# A nanobody at the helical face of a bacterial ABM domain

A lysine stood out on one face of this bacterial ABM domain-containing protein, its long, charged side chain set among a tyrosine, leucines and a valine. Next to this helical patch ran a loop bearing two acidic residues. A nanobody (VHH) was modelled against the site and edited in a series of designs.

Target sequence: MLVITRFRVHDVEGFRDRAAAALEVFQARKGFLAADLERNLDDEELWVLVTRWRDVGSYRRALQGYESKLVVVPLLSEAFDEPSAYEDPALL

Starting nanobody: QVQLVESGGGVVQPGRSLRLSCAASGFDDEFIFDGWYRQAPGKQRELVASIFTPNDGKNYADSVKGRFTISRDNSKNTMYLQMNSLKPEDTAVYYCATLERLGISITAGLHWGQGTQVTVSS

Folding the sequences together gives this model.
Amino acid sequence: MLVITRFRVHDVEGFRDRAAAALEVFQARKGFLAADLERNLDDEELWVLVTRWRDVGSYRRALQGYESKLVVVPLLSEAFDEPSAYEDPALL
Amino acid sequence: QVQLVESGGGVVQPGRSLRLSCAASGFDDEFIFDGWYRQAPGKQRELVASIFTPNDGKNYADSVKGRFTISRDNSKNTMYLQMNSLKPEDTAVYYCATLERLGISITAGLHWGQGTQVTVSS
């Protein structure tokens, strides 16, 4: 299960620090598999956070924790408002 | 799909009270209230109060503890924020959040309302 979130980033250092803190919270959650934070090659203000999870339930539970509400949710509130969750079509 | 309708914002003098409401509606009623967040101009959106389903646990930001109370009414699918002893520092747009629009979950994660403005000025 894959989650793709895109951001318009103006303060690169501030964003990287907040994203690092958010990923530390996610890394401690059951069912977390991997994350990548990457910058677009054509637009230096366009960034993507890709997270991989065992299943959608693992990701949903990862958002409910108190630390997630303090650190992760404010970061994700800056993302583009677009569909972010992807699943293997064979599991659907 | 879950729709969030926020109300109860306004302009008030310091020390007064406001009650915010977040009414959830939709064709598939499976959702989880997350809490209330606020954003002041030039600042990041921050947690104000959270409600933890299923055990109804509540947490508050230190700046509002003892002044604000989060609650919910399951029969009305509504979450509330009672804001007492309001201060100029509480001036912000207040957002309610829910986790996931179950049944049509094309957006995994949080769903936000449009926000309601609270202005505390003398």
């Amino acid at each position: 299960m894959l989650v793709i979130t895109r951001f318009r980033v103006h303060d690169v250092e501030g964003f990287r620090d907040r994203a690092a803190a958010a990923l530390e919270v996610f890394q401690a959650r059951k069912g977390f598999l991997a994350a990548d934070l990457e910058r677009n090659l054509d637009d230096e203000e366009l960034w993507v956070l890709v997270t991989r999870w065992r299943d959608v339930g693992s990701y949903r539970r990862a958002l409910q924790g108190y630390e997630s509400k303090l650190v992760v949710v404010p970061l994700l509130s800056e993302a583009f408002d677009e569909p972010s969750a992807y699943e293997d079509p064979a599991l659907l | 799909q879950v729709q969030l309708v926020e109300s109860g914002g306004g302009v008030v003098q310091p020390g007064r009270s406001l009650r915010l409401s977040c009414a959830a509606s939709g064709f598939d009623d499976e959702f989880i209230f997350d809490g209330w967040y606020r954003q002041a101009p030039g600042k990041q959106r921050e947690l104000v109060a959270s409600i933890f389903t299923p055990n109804d646990g509540k947490n508050y930001a230190d700046s509002v503890k003892g002044r604000f109370t989060i609650s919910r009414d399951n029969s009305k699918n509504t979450m509330y924020l009672q804001m007492n002893s309001l201060k100029p520092e509480d001036t912000a747009v207040y957002y309610c959040a829910t986790l996931e629009r179950l049944g049509i979950s094309i957006t995994a994660g949080l769903h936000w309302g449009q926000g309601t403005q609270v202005t505390v000025s003398s």

All structures and binding effects described here were predicted by computation, and none was measured. Numbering runs sequentially along each chain and follows no antibody scheme.

In the starting model, nanobody residues D34, L47, S50 and I51 surrounded that lysine, target K69. Nanobody Y37, L110 and W112 covered target V73, while the third binding loop, CDR3, also reached target Y59, L63 and Q64. Each design was made from and compared with the working design, the best so far. All edits were to the nanobody.

## 1. D34→S/N59→D

D34, in CDR1, had held target K69 through a salt bridge, packing and a backbone hydrogen bond, while N59, in CDR2, had rested on target Y66. Predicted affinity fell when both were replaced. No reliable pose emerged, but serine could not have supplied the charge that paired with the lysine, and an acid at position 59 apparently did not compensate.

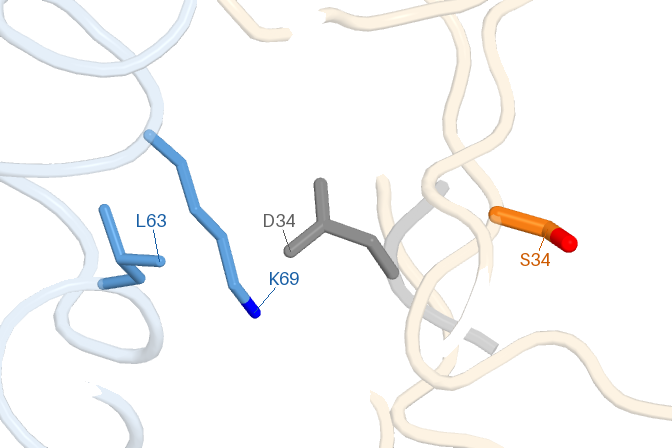
D34→S beside target L63 and K69, with the old side chain in gray, the new one in orange and target residues in blue. The close-ups each come from a single predicted structure, whose polar contacts are dashed; the text counts only contacts that most of the models share.

## 2. S50→R/E100→R

Arginines replaced S50, which lay against target K69, and E100, which grazed target R60. The result was a fall in predicted affinity. The new contacts were uncertain, though each edit put a positive charge near a positive target residue, making repulsion a reasonable inference at either position.

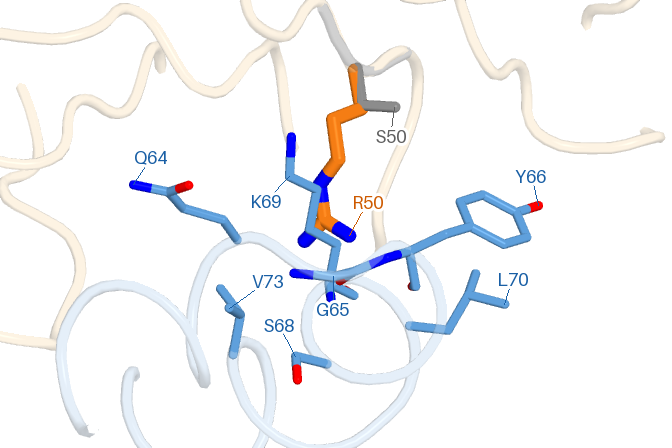
An overlay of S50→R among target Y66, K69, L70 and V73.

## 3. D34→P/F52→R/E100→Y

This design changed D34, the salt-bridge partner of target K69, along with F52 and E100, which lightly brushed target Q64 and R60 respectively. Predicted affinity fell, and the nanobody could not be placed with confidence. Proline lacks both a charge and a backbone amide hydrogen, and removing two acids while adding an arginine may have suited this basic patch poorly.

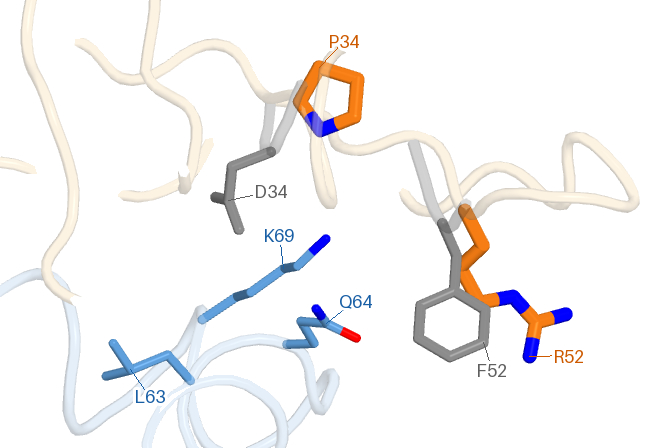
F52→R and D34→P superimposed near target L63, Q64 and K69.

## 4. G109→H/L110→M

Of these CDR3 neighbours, G109 had no lasting target contact, whereas L110 sat against target V73. With histidine and methionine in their places, predicted affinity fell. The model was too uncertain to show why. Histidine might have crowded the loop, or flexible methionine might have fitted the valine less snugly than leucine.

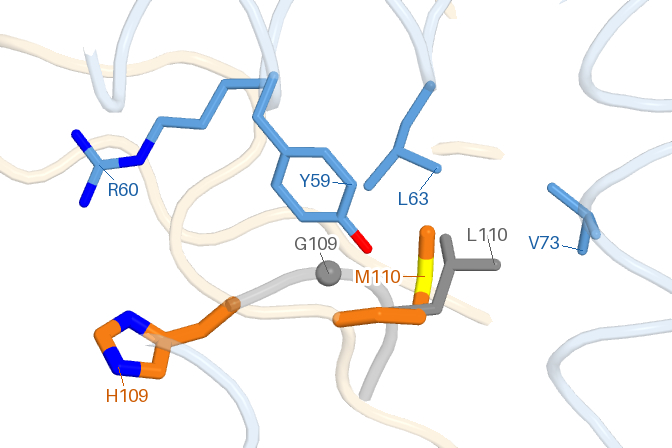
L110→M and G109→H in overlay, with target Y59, R60, L63 and V73.

## 5. S50→Q/L99→S

One edit lengthened S50, next to target K69, and the other shortened L99, which leaned on target L63 and Q64. Together they brought a fall in predicted affinity, so the starting nanobody remained the working design. No dependable pose was found. Serine probably gave up nonpolar contact, and glutamine may have lacked room beside the lysine.

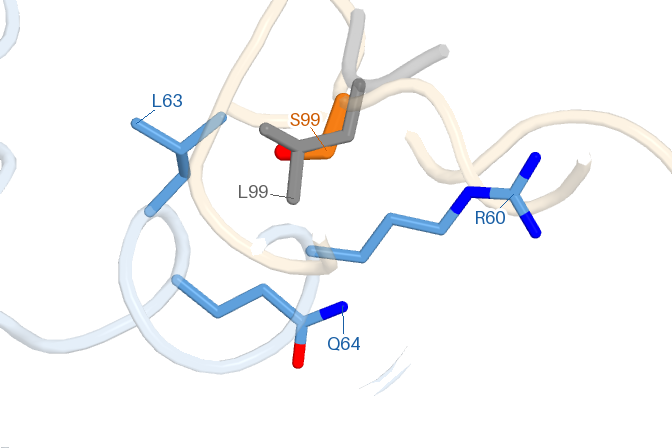
An overlay of L99→S beside target R60, L63 and Q64.

## 6. E100→D/A108→H

E100, in marginal contact with target R60, lost one methylene group, and A108, which lay on target Y59, gained an imidazole ring. Predicted affinity rose, and this became the working design.

D100 made a backbone hydrogen bond to target R60. H108 settled along target A79, F80 and D81, hydrogen bonding to D81 and to the backbone of F80. Histidine offers both a flat packing surface and polar nitrogens, a plausible match for an exposed loop, while aspartate kept a negative charge near the arginine. Either edit, or both, could have supplied the gain.

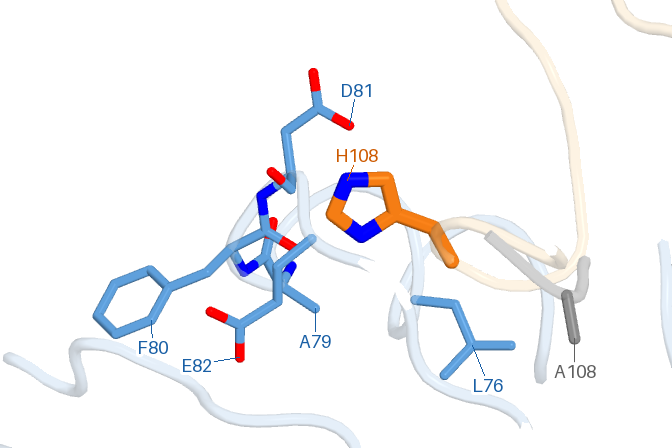
A108→H in overlay, with target L76, A79, F80, D81 and E82.

## 7. D34→W/N59→L/H108→V

Hydrophobic side chains replaced three polar ones: D34 at target K69, N59 at target Y66, and H108 along target A79 to D81. Predicted affinity fell sharply. Although the new arrangement was unresolved, tryptophan could not reproduce the salt bridge, nor valine the hydrogen bonds of a histidine ring, so losses at separate parts of the interface may have added up.

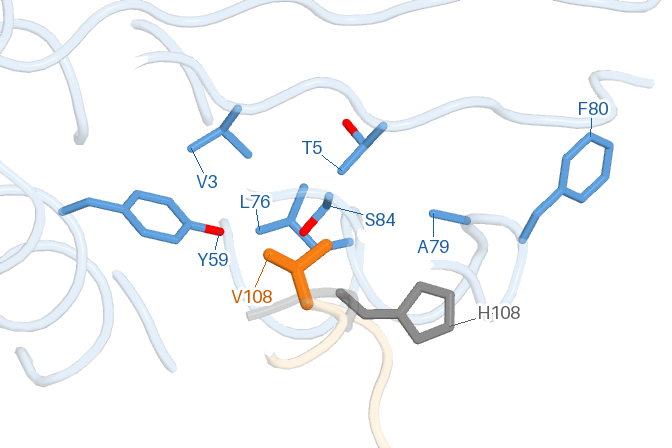
H108→V with target Y59, L76, A79, F80 and S84.

## 8. D100→Q/T107→G

In the working design, D100 made its backbone hydrogen bond to target R60, and T107 lay against target D81 and E82. A large fall in predicted affinity followed their replacement, with no trustworthy pose. Glutamine removed a charge near the arginine, while glycine removed a contacting side chain and may have loosened CDR3.

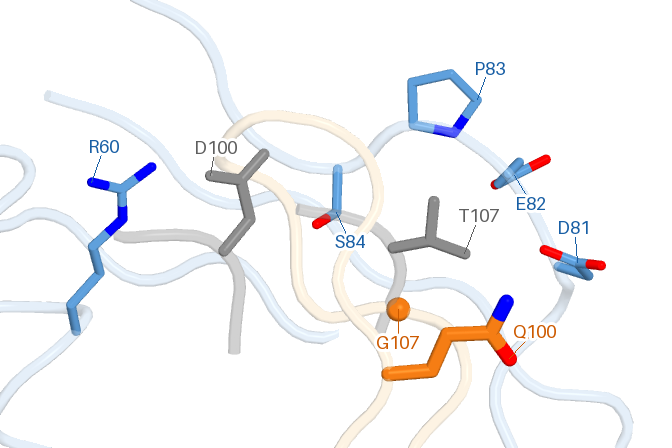
T107→G and D100→Q near target R60, D81 and E82.

## 9. D100→L/I106→L

Leucine took the place of both D100, the partner of target R60, and I106, which touched target A85. Predicted affinity fell steeply, and the contacts could not be assigned. Losing the acid was the larger chemical change, but moving the side-chain branch at position 106 could also have disturbed the loop.

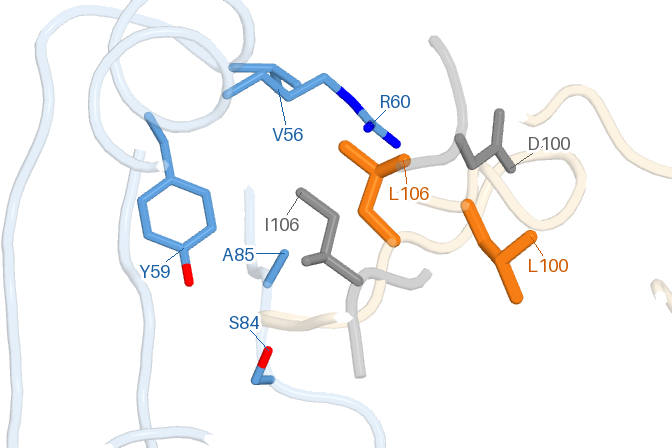
I106→L and D100→L with target V56, Y59, R60 and A85.

## 10. L99→I/H108→P

L99 had fitted against target L63 and Q64, and H108 had hydrogen bonded to target F80 and D81. Editing the pair made predicted affinity fall by a wide margin and left the binding geometry in doubt. Proline removed the polar ring and restricted the backbone, while isoleucine brought bulk closer to the main chain, so either might have distorted CDR3.

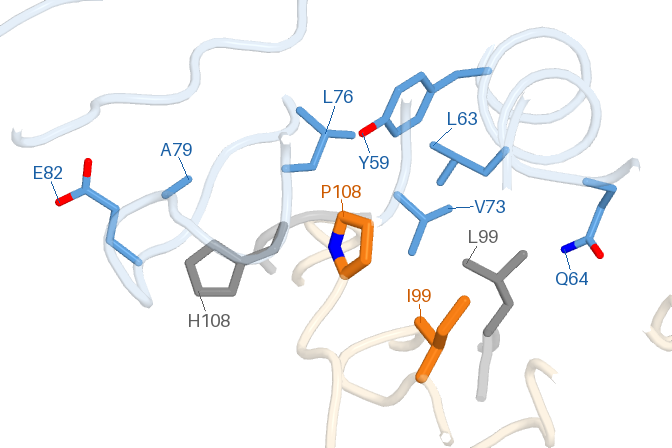
H108→P and L99→I among target Y59, L63, Q64, L76 and A79.

## 11. L102→W/H108→K

This design altered L102, which had no persistent target contact, and H108, which lay along target A79 to D81. Predicted affinity stayed about level, and the working design was kept.

W102 likewise found no steady partner. K108 rested against target D81 and hydrogen bonded to the backbone of target A79. This suggested that another hydrogen-bond donor could stand in for histidine beside the acidic loop.

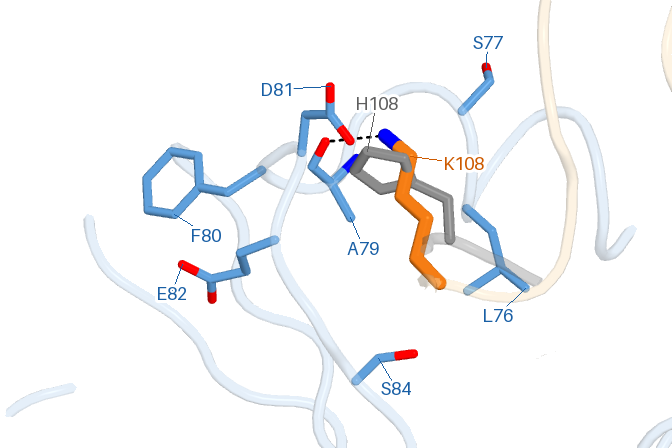
H108→K beside target A79, F80, D81 and E82.

## 12. N59→F/D100→G/L102→D

Before these edits, N59 touched target Y66, D100 bonded to target R60, and L102 had no regular partner. Predicted affinity fell far below that of the working design. Without a credible pose the causes remained open, but an acid at position 102 was evidently not enough to offset the changes at 59 and 100.

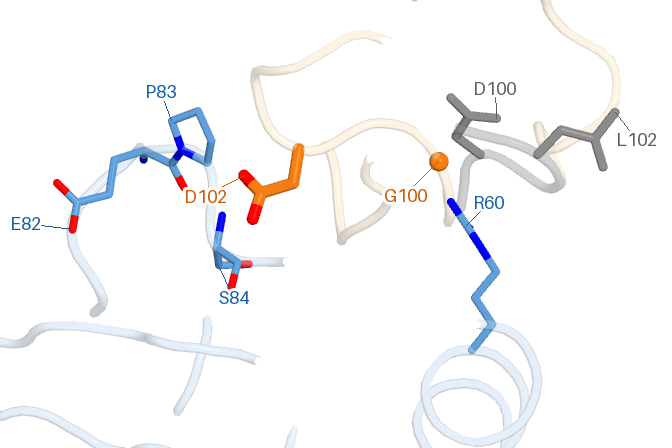
L102→D and D100→G superimposed near target R60, E82, P83 and S84.

## 13. D34→N/L99→F/L110→I

Related side chains replaced D34 at target K69, L99 at target L63 and Q64, and L110 at target V73. The fall in predicted affinity was large.

All three new residues kept their neighbours, and nanobody Y37 even gained a hydrogen bond to the backbone of target K69 and a contact with target P74. N34 retained the packing and backbone hydrogen bond but lost the salt bridge. The missing charge was thus the most visible explanation, although a poorer fit of F99 or I110 could not be excluded.

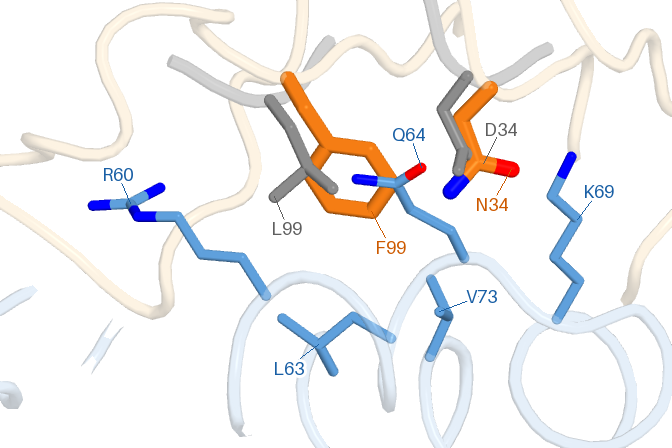
D34→N and L99→F with target L63, Q64, K69 and V73.

## 14. G103→W/G109→R

Two CDR3 glycines received large side chains. G103 had no stable target contact, and G109 by now skimmed target Y59 and L63. Predicted affinity fell heavily, and no clear pose remained. The loop may have needed glycine's flexibility at 103, or the new arginine may have been repelled by target R60.

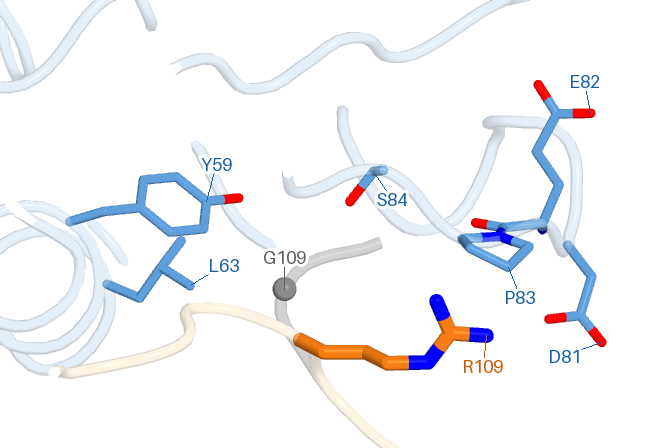
An overlay of G109→R with target Y59, L63, D81 and S84.

## 15. D100→Q/I104→M/L110→E

D100 had bonded to target R60, I104 had lacked a steady partner, and L110 had covered target V73. With all three changed, predicted affinity fell sharply. The new contacts were undetermined, but burying glutamate against a valine would be costly, and the loss of the acid at 100 may have added to the penalty.

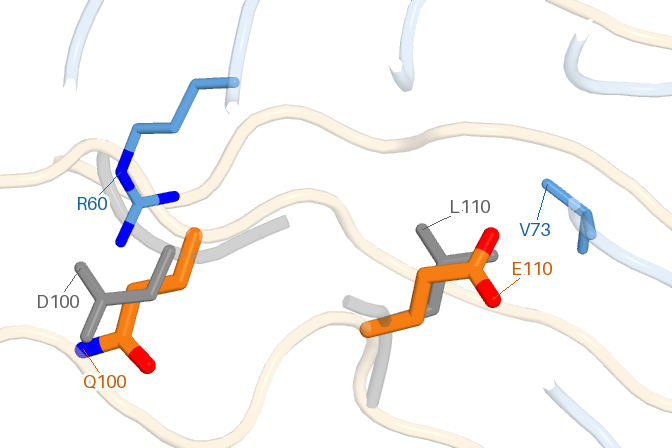
L110→E and D100→Q in overlay beside target R60 and V73.

## 16. L102→R/G109→L

Neither residue had much hold on the target: L102 made no consistent contact, and G109 only brushed target Y59 and L63. The edits produced a rise in predicted affinity, and both passed into the working design.

L109 now pressed against target Y59 and R60, whereas R102 just reached R60. Leucine plausibly added nonpolar contact with the tyrosine ring and the arginine's hydrocarbon stem, though its share of the gain was not isolated.

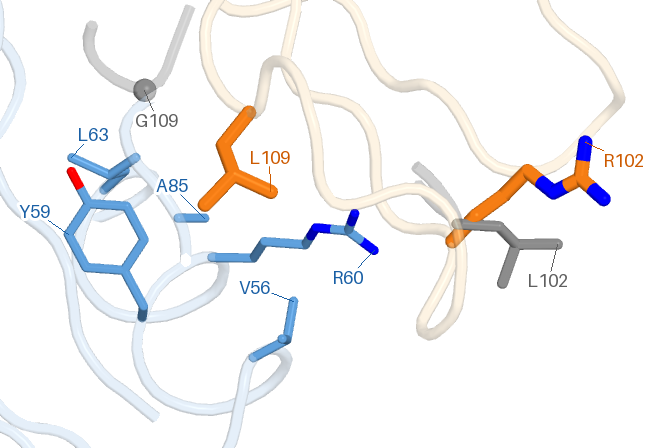
G109→L and L102→R near target V56, Y59, R60 and L63.

## 17. F52→V/H108→A/L109→G

Three side chains were made smaller. At this stage F52 lay on target Y66 and K69, H108 had shifted to target E82 and P83, and L109 met target Y59 and R60. Predicted affinity rose, making this the working design.

A108 formed backbone hydrogen bonds to target Y59 and S84 and nestled against target L76. V52 had no steady contact, G109 only grazed target S84, and nanobody D34 lost its backbone hydrogen bond to target K69. Smaller side chains may have let the CDR3 backbone approach more closely. Yet positions 108 and 109 had merely returned to their starting residues, so the new fit presumably depended on the edits elsewhere.

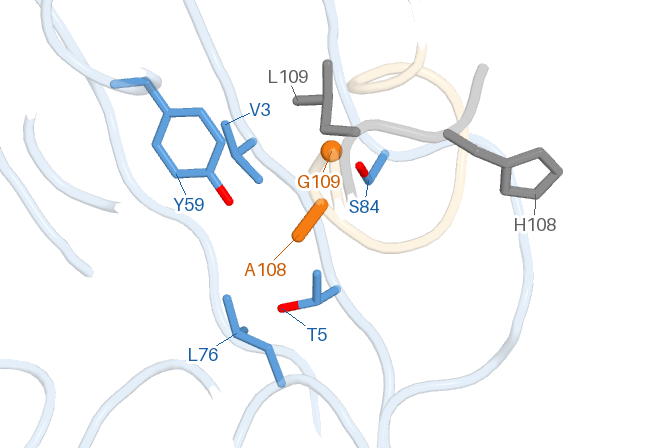
H108→A and L109→G superimposed near target V3, T5, Y59, L76 and S84.

## 18. N59→D/S105→P/G109→A

N59 still rested on target Y66, while S105 and G109 made glancing contact with target P83 and S84 respectively. Predicted affinity fell steeply, and the edits were not kept. No pose was firm enough to interpret. Proline or alanine may have disfavoured the loop's shape, or aspartate may have been a poor neighbour for the tyrosine.

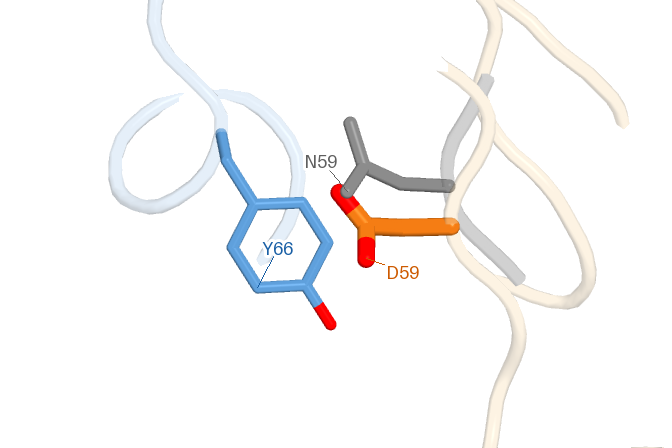
N59→D beside target Y66.

## What the target favored

The best nanobody was design 17, which differed from the start by F52→V/E100→D/L102→R. Its predicted affinity was far higher than the start's, and its interface was modelled with moderate confidence.

Final nanobody: QVQLVESGGGVVQPGRSLRLSCAASGFDDEFIFDGWYRQAPGKQRELVASIVTPNDGKNYADSVKGRFTISRDNSKNTMYLQMNSLKPEDTAVYYCATLDRRGISITAGLHWGQGTQVTVSS

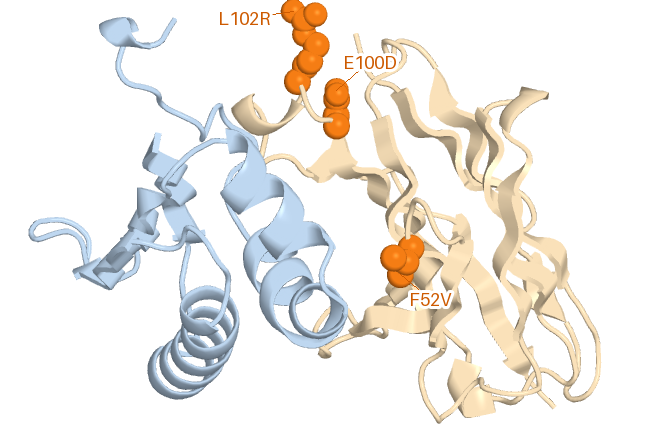
The whole final complex, with the target in pale blue, the nanobody in pale orange and side chains that differ from the start as orange spheres.

Around target K69, the predictions favored an aspartate at nanobody position 34, flanked by L47 and a small S50, with a neutral N59 against target Y66. On the neighbouring helical surface they favored leucines: L99 against target L63 and Q64, and L110 against target V73 and L76. Framework Y37 and W112 completed the cover of V73, and framework Q44 and R45 met target R18 and S77, though none of these framework positions was varied.

In CDR3, the predictions favored aspartate at 100 and, in the final setting, small residues at 108 and 109, although histidine or lysine at 108 and leucine at 109 had suited earlier arrangements. Much of the final contact came from residues present at the start. The backbones of nanobody R101 and A108 bonded to the target, nanobody I104 lay against target V56, R60 and A85, and nanobody T107 hydrogen bonded to target D81. The retained edits may therefore have worked mainly by reseating the loop.

The predictions disfavored designs that removed the acid at 34 or 100, enlarged S50, replaced N59 or either contacting leucine, or put proline into CDR3. Because edits always came in groups, these cautions were inferences from recurring patterns. Overall, the models favored a charge partner for the lysine, close-fitting nonpolar side chains on the helices, and a CDR3 able to lay its backbone against the target.